A nanobody against hydroxymyristoyl-ACP dehydratase

The target, a hydroxymyristoyl-ACP dehydratase from the PVC group: MHIRTEIKQHMRSLDRAGGSPSADFVFPGAFTGFSGHFPGQPVLPGVCFIEAAVALLEAWHGREATVRQVSNAKFSRMVLPDQPVALRCVKFTNDDHGGRAAIVCEHDGAKAAEFVLDYDLVRDVKS

The starting nanobody: QVQLQESGGGLVQAGGSLRLSCAASGTVYELPGMGWYRQAPGKERELVAGITVDGTTNYADSVKSRFTISRDNAKNTVYLQMNSLKPEDTAVYYCAAADWFTAEISYWGQGTQVTVSS

Modelled complex:
């Protein structure tokens, strides 16, 4: 199972009706992203915050996305197994080809990560 | 860019104590985890103690109750208080730190020798 597919299984409270993507995630201890944790303490890696944000954008658009660039990434708070993390797109521009999304990830009322994604939407190849 | 600098190693008699320090530089952010590994001649490097940014600790069974890890988050510095030292504690002790992106150990110190004489 690709990690983004696994991440989508843990997405909750997806808001597709609003103008800005948002969702919550809760990762169990068995989540593949915890396999590289610091000794004895599973911690959600920064790359998994980014993958969760792409999963959010894909779910919101209903289309696959490819990341062109990640910028302004800051990781400041651990997220452990079974702890909810909220992903909110706080600045969002997009069209039929892709977009730019500023993502804030919050845990326990405080920012855990933030970054900006520039992404392309994968064209539907069905003719 | 993160650099780890150990200090506090040396020669000590069995039953004695040492305090190791490791300062991290090259980052303005607290590291998610820091800790100590050791490697005796002819052996694999093994975990001694780890501590997360929120203060959760983990110890190897062989050092439990004798060693105490602590950290000063403001200084990005981790300490290892080693009491009741035994000759089998003789090793090079390495500071290690995880990065936020992978949550894996990405940074290592050059090591400090601890020698416990019988």
């Amino acid at each position: 199972m690709h990690i983004r597919t696994e991440i989508k299984q843990h997405m909750r409270s997806l808001d597709r009706a609003g103008g800005s993507p948002s969702a919550d995630f809760v990762f169990p201890g068995a989540f593949t992203g915890f396999s590289g944790h610091f000794p004895g303490q599973p911690v959600l890696p920064g790359v998994c915050f980014i993958e969760a944000a792409v999963a959010l954008l894909e779910a919101w658009h209903g289309r696959e996305a490819t990341v062109r660039q990640v910028s302004n990434a800051k990781f400041s708070r651990m997220v452990l197994p079974d702890q909810p993390v909220a992903l909110r797109c706080v600045k969002f521009t997009n069209d039929d080809h892709g977009g730019r999304a500023a993502i804030v990830c919050e845990h326990d009322g405080a920012k855990a990560a933030e970054f900006v994604l520039d992404y392309d939407l994968v064209r539907d190849v069905k003719s | 860019q993160v650099q780890l600098q150990e200090s506090g190693g040396g020669l000590v008699q069995a039953g004695g104590s040492l305090r190791l320090s490791c300062a991290a530089s090259g980052t303005v952010y607290e590291l998610p985890g820091m800790g100590w590994y050791r490697q005796a001649p002819g052996k694999e490097r093994e975990l001694v103690a780890g501590i997360t940014v929120d203060g959760t600790t983990n110890y190897a069974d062989s050092v439990k109750s004798r060693f105490t890890i602590s950290r000063d988050n403001a200084k990005n510095t981790v300490y290892l208080q080693m009491n009741s030292l035994k000759p089998e504690d003789t090793a090079v002790y390495y500071c290690a730190a995880a990065d936020w992106f992978t949550a894996e150990i990405s940074y290592w110190g050059q090591g400090t020798q601890v020698t416990v004489s019988s």

The target site is mostly loop. One stretch contributes Ser35, Gly36, His37, Phe38, Pro39, Gln41, Val43 and Pro45, another runs from Phe75 to Met78, and Gly46, Val47 and Ile50 are helical. Both chains are numbered sequentially, without an antibody scheme.

All structures and binding effects here are computed; none is measured. Each mutant is made from, and compared with, the template, meaning the best design so far. The first template is the starting nanobody, which cannot be placed reliably on the target.

Mutant 1. Ile51→Tyr in CDR2, with Trp100→Lys and Ile105→Arg in CDR3, is predicted to destabilize the complex. CDR3 trades hydrophobic side chains for positive charges, but neither design has a dependable binding mode, so no contact explains the result. The template stays.

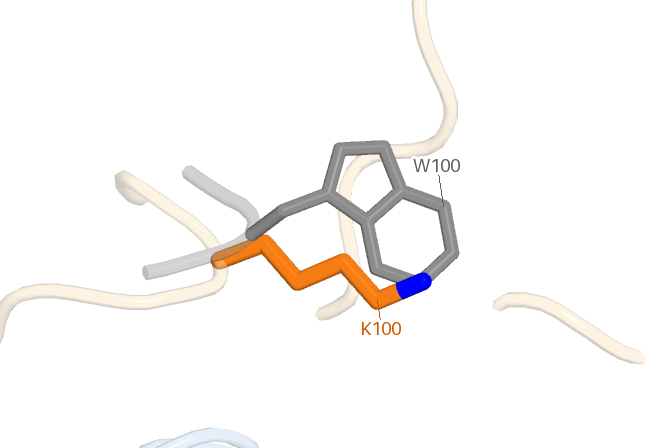
Trp100→Lys, with the old binder laid onto the new pose (old side chain gray, new orange); target residues, blue in close-ups, are too distant to draw here. In every panel, a dashed line is a polar contact in that particular model; the text follows the consensus of the predictions, so the two can differ.

Mutant 2. Gly33→Ile in CDR1, with Thr102→Glu and Ala103→Phe in CDR3, gives a nanobody predicted to bind more weakly. Each replacement adds bulk, but the placement remains too uncertain to interpret, and none is kept.

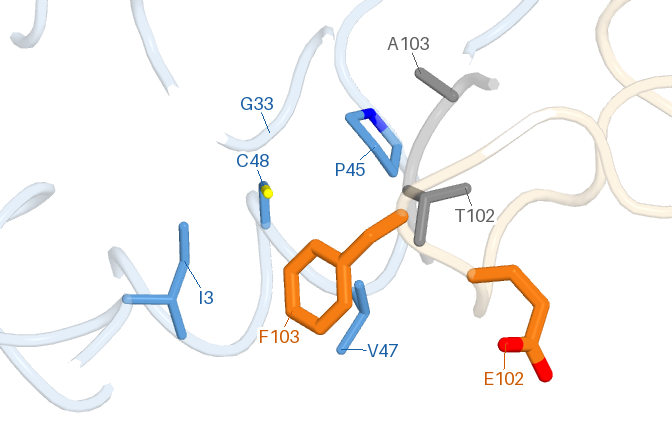
Ala103→Phe and Thr102→Glu, with the old binder laid onto the new pose, near target Ile3, Gly33, Pro45, Val47 and Cys48.

Mutant 3. Thr52→Tyr in CDR2, with Ala98→Met and Phe101→Leu in CDR3, is predicted to stabilize the complex greatly, and a defined interface appears. Binder Tyr52 lies against target Phe38, Gln41 and Met78 and hydrogen-bonds to the Pro39 backbone. Binder Met98 covers target Phe38 and Val43. Binder Leu101 nestles against target Gly46, Val47 and Phe75, with backbone-to-backbone hydrogen bonds to Gly46 and Val47. Burying this largely nonpolar surface probably helps, though no single replacement can take the credit. This becomes the template.

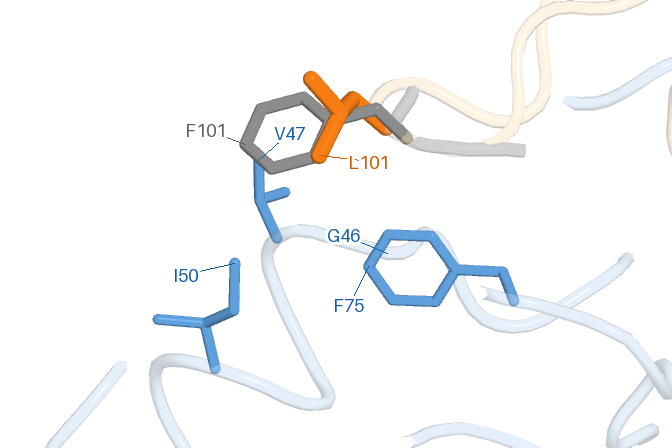
Phe101→Leu beside target Gly46, Val47, Ile50 and Phe75.

Mutant 4. With Asn58→Phe in CDR2, the nanobody is predicted to bind more tightly. The asparagine only grazes target Pro39 and Gly40, whereas the phenyl ring rests on them, and binder Tyr52 now also reaches target Val43. Proline and glycine offer a good seat for an aromatic face, which may explain the gain. Phe58 is carried forward.

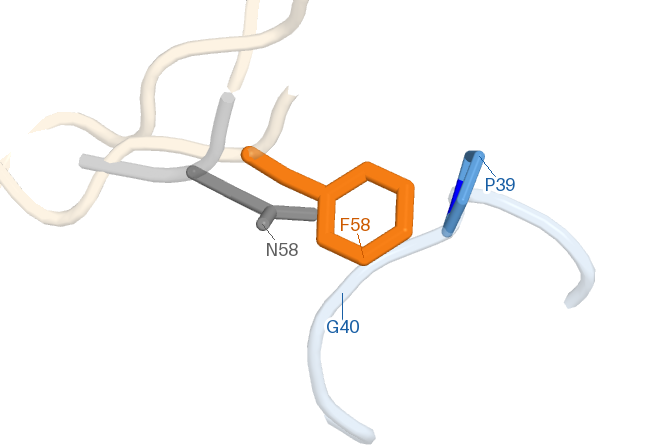
Asn58→Phe beside target Pro39 and Gly40.

Mutant 5. Pro32→Ser in CDR1 is predicted to destabilize the complex. Both side chains merely brush target Met78, so the effect looks indirect, perhaps through a looser loop. Binder Tyr52 loses hydrogen bonds to the backbone of target Phe38 and Pro39, and binder Phe58 moves from target Pro39 to Gln41. Gains elsewhere, including a backbone hydrogen bond between binder Ala103 and target His37, apparently do not compensate. The template is unchanged.

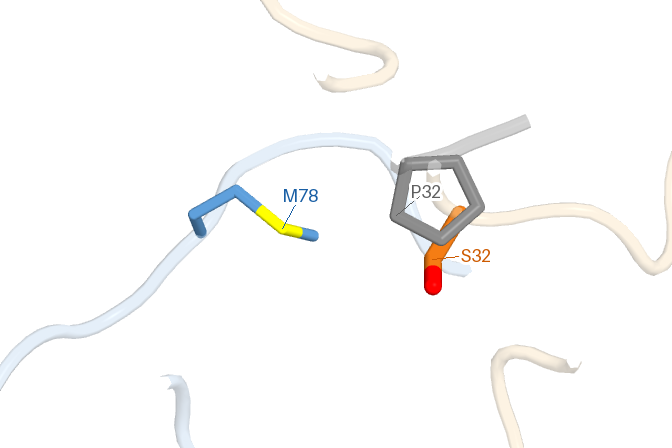
Pro32→Ser near target Met78.

Mutant 6. The combination of Tyr52→Thr, Phe58→Thr and, in CDR3, Glu104→Arg is predicted to bind more weakly. Binder Thr52 keeps only target Met78, giving up the tyrosine's hydrogen bonds and its packing against Phe38, Gln41 and Val43. Binder Thr58 holds target Pro39 but not Gly40, while binder Arg104 settles against target Gly36. Loss of the rings is a plausible cause, though not an isolated one. The mutant is dropped.

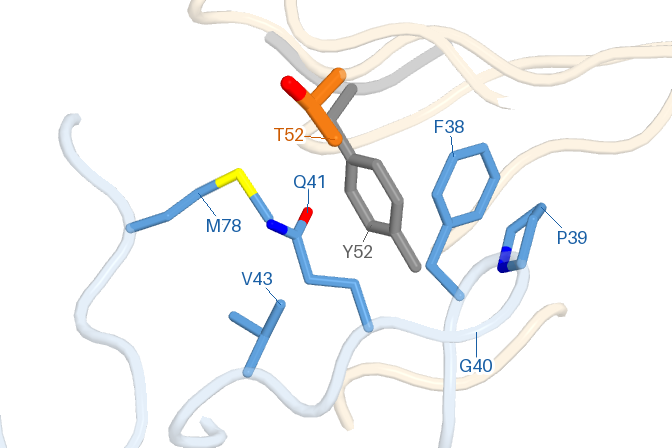
Tyr52→Thr with target Phe38 through Gln41, Val43 and Met78.

Mutant 7. Tyr52→Leu, Ala103→Asn and Glu104→Arg together are predicted to destabilize the complex severely, and the nanobody no longer has a reliable placement. Leucine cannot supply the tyrosine's hydroxyl, and asparagine puts a larger, polar group where binder Ala103 meets target Val43 and Pro45. Either could matter, but there are no trustworthy new contacts to judge by. The template stands.

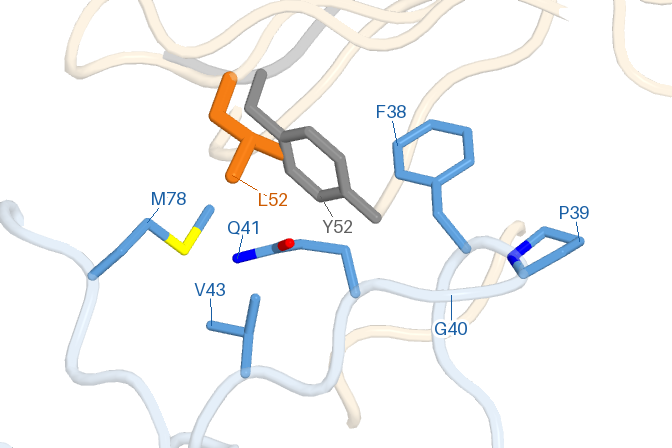
Tyr52→Leu with target Phe38 through Gln41, Val43 and Met78.

Mutant 8. Pro32→Leu is predicted to stabilize the complex. Where proline hardly reaches target Met78, leucine lies against both Val43 and Met78, and binder framework residue Leu47 gains contact with target Phe38. This hydrophobic packing seems to outweigh what the binder gives up: the Tyr52 hydrogen bond to target Pro39, the Phe58 contact with target Gly40 and the Met98 contact with target Val43. Leu32 joins the template.

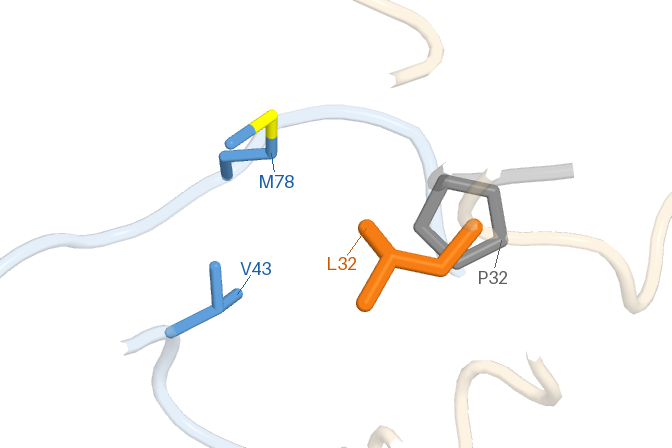
Pro32→Leu beside target Val43 and Met78.

Mutant 9. With Trp100→Ser in CDR3, the nanobody is predicted to bind far more weakly. The indole spans target Phe75, Ser76, Arg77 and Met78, while serine reaches only Phe75, and binder Val53 also loses target Met78. The backbone hydrogen bond with target Gly46 survives, so the penalty most likely reflects lost side-chain packing. Trp100 is retained.

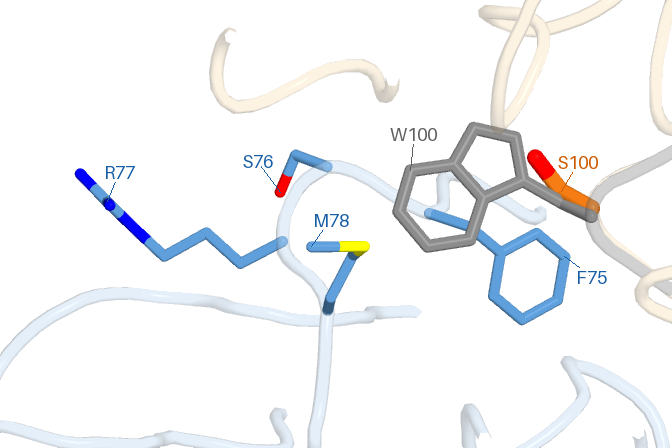
Trp100→Ser beside target Phe75, Ser76, Arg77 and Met78.

Mutant 10. Glu104→Arg with Ile105→Val, both in CDR3, is predicted to stabilize the complex. The glutamate only skims target Ser35, whereas the longer arginine hydrogen-bonds to it and leans on target Gly36. Binder Thr57 gains a backbone hydrogen bond to target Gln41, and binder Phe58 reaches target Phe38. Binder position 105 has no consistent target contact before or after, so arginine is the likelier contributor, although it is not tested alone. Both replacements are kept.

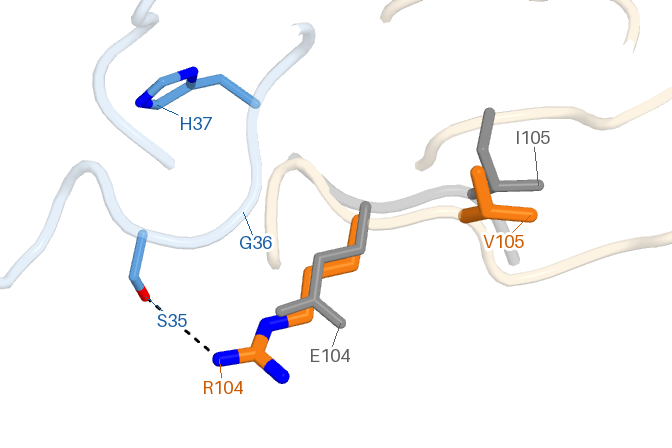
Glu104→Arg and Ile105→Val with target Ser35, Gly36 and His37.

Mutant 11. Leu32→Thr is predicted to destabilize the complex sharply. The shorter, more polar threonine leaves target Val43 and scarcely reaches Met78. Binder Trp100 loses target Met78 too, binder Thr57 loses its hydrogen bond to target Gln41, and the packing around target Phe38 is reshuffled. As with serine here, the side chain probably lacks nonpolar reach. The template keeps leucine.

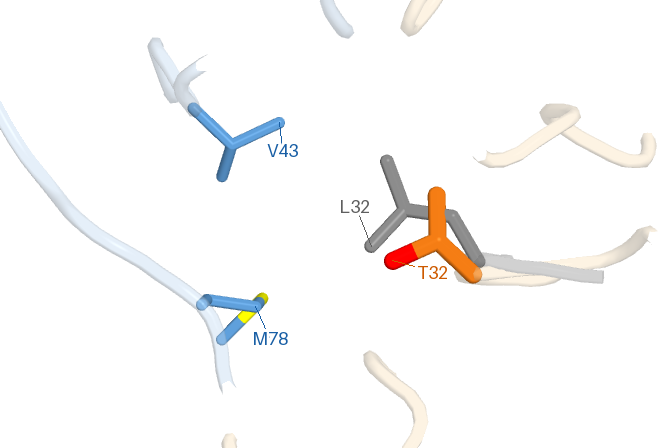
Leu32→Thr near target Val43 and Met78.

Mutant 12. Carrying Leu32→Trp along with Thr56→Asn and Phe58→Tyr in CDR2, the nanobody is predicted to bind much more weakly. Binder Trp32 lies on target Leu44 and Pro45 instead of Val43 and Met78, suggesting it is too large for the leucine's niche. Binder Asn56 picks up target Met78, but binder Tyr58 lacks the contact with target Phe38, and binder Tyr52 and Thr57 lose hydrogen bonds to target Phe38 and Gln41, respectively. The blame cannot be apportioned, and nothing is kept.

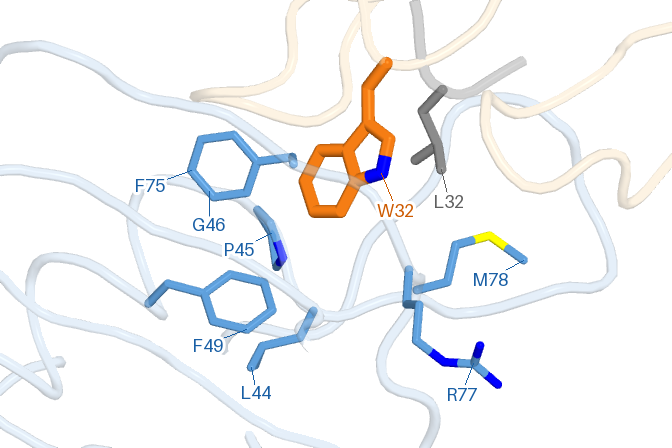
Leu32→Trp among target Leu44, Pro45, Gly46, Phe49, Phe75, Arg77 and Met78.

Mutant 13. Tyr52→Thr on its own is predicted to destabilize the complex. Threonine still touches target Phe38 and Met78, but misses Val43 and the hydrogen bonds to the Phe38 and Gln41 backbone. Binder Leu47, Thr57 and Met98 also lose contacts. This isolates the value of the tyrosine, which probably comes from combining a broad ring with a hydroxyl. Tyr52 stays.

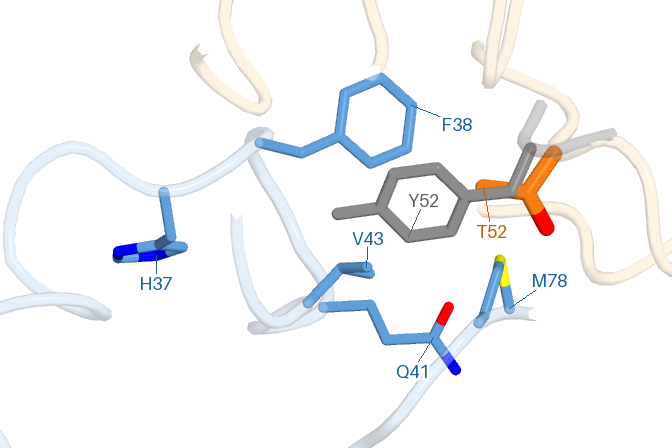
Tyr52→Thr with target His37, Phe38, Gln41, Val43 and Met78.

Mutant 14. With Leu32→Met, Gly50→Gln and Thr102→Tyr, one in each CDR, the nanobody is predicted to bind more weakly. Binder Met32 preserves the packing with target Val43 and Met78, and binder Tyr102 adds target Val47. However, the nanobody shifts, and binder Leu47 and Tyr52 both lose hold of target Phe38. Binder Gln50, at the fringe of target Phe38 and Pro39, may crowd its neighbours, though its effect is not separable. The template is unchanged.

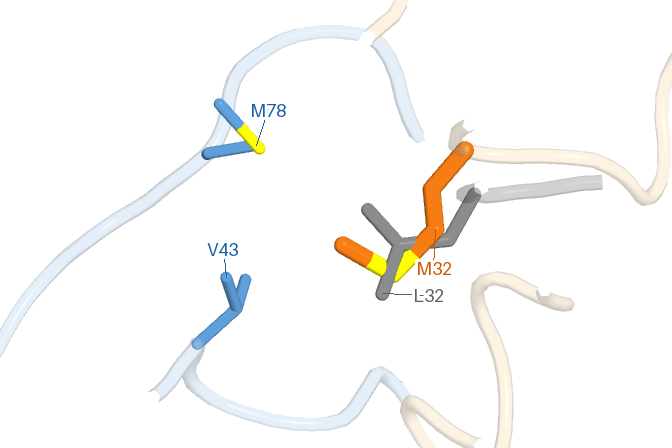
Leu32→Met beside target Val43 and Met78.

Mutant 15. Phe58→Ala with Trp100→Ser is predicted to destabilize the complex greatly. Binder Ala58 keeps target Pro39 but loses Phe38, and binder Ser100 again gives up target Ser76 through Met78. Binder Leu32 and Val53 also part from target Met78. New contacts from binder Tyr29 to target Ala73 and Phe75 seem a poor substitute for the missing rings, and the mutant is discarded.

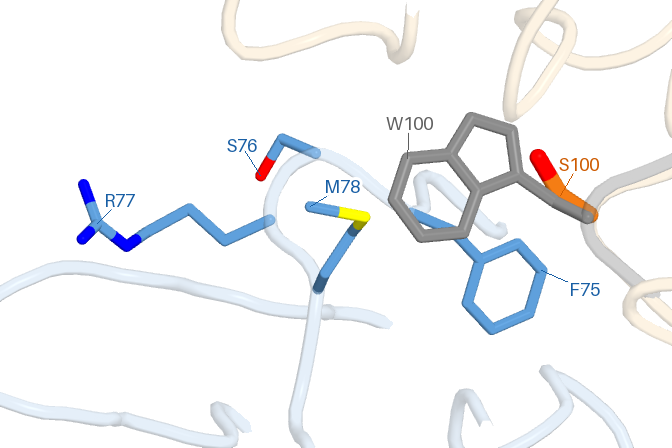
Trp100→Ser alongside target Phe75 through Met78.

Mutant 16. Tyr52→Thr with Phe58→Asn, restoring the starting residues there, gives a nanobody predicted to bind more weakly. Binder Thr52 retains only target Met78, and binder Asn58 just brushes target Pro39 and Gly40. The hydrogen bonds from binder Thr57 and Arg104 also disappear, suggesting that the CDR2 rings help seat the wider interface. The template stands.

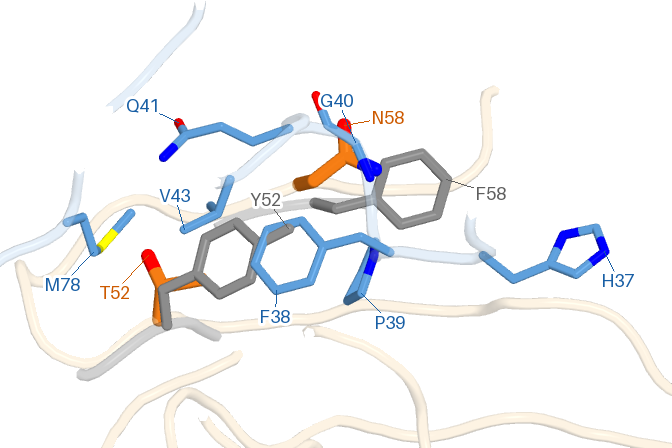
Tyr52→Thr and Phe58→Asn with target His37 through Gln41, Val43 and Met78.

The best design overall is mutant 10, carrying Pro32→Leu, Thr52→Tyr, Asn58→Phe, Ala98→Met, Phe101→Leu, Glu104→Arg and Ile105→Val. It is predicted to bind far more tightly than the starting nanobody, through a confidently modelled interface.

Its sequence: QVQLQESGGGLVQAGGSLRLSCAASGTVYELLGMGWYRQAPGKERELVAGIYVDGTTFYADSVKSRFTISRDNAKNTVYLQMNSLKPEDTAVYYCAAMDWLTARVSYWGQGTQVTVSS

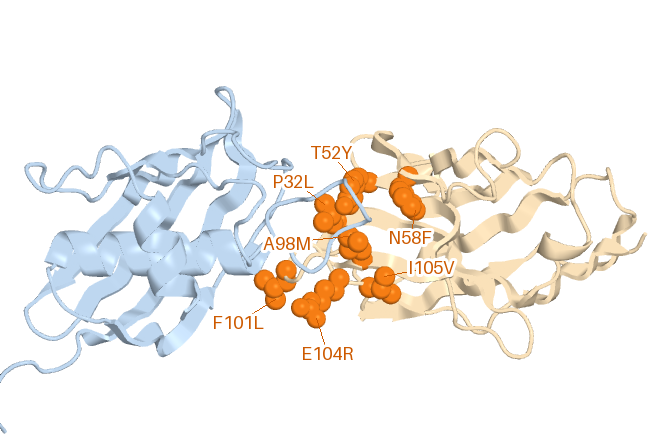
The final complex, with the target pale blue, the binder pale orange and side chains that differ from the start as orange spheres.

The predictions favor a binder that covers the target's nonpolar Phe38, Val43, Phe75 and Met78 while hydrogen-bonding to nearby backbone. Single replacements support four binder positions. Position 32 prefers a medium-sized hydrophobic side chain, leucine, against target Val43 and Met78. Position 52 prefers tyrosine, which both packs and bonds to the backbone of target Phe38 and Gln41. Position 58 prefers phenylalanine over target Phe38 and Pro39, and position 100 tryptophan across target Phe75 to Met78.

Support for three others comes only from combined replacements: binder Met98 on target His37 and Phe38, binder Leu101 at target Gly46, Val47 and Phe75, and binder Arg104 at target Ser35 and Gly36. The modelled CDR3 also makes backbone hydrogen bonds with target His37, Gly46 and Val47, which look worth preserving. The predictions disfavor small polar residues, and possibly very bulky ones, at binder position 32, and they disfavor trading the rings at 52, 58 or 100 for short side chains.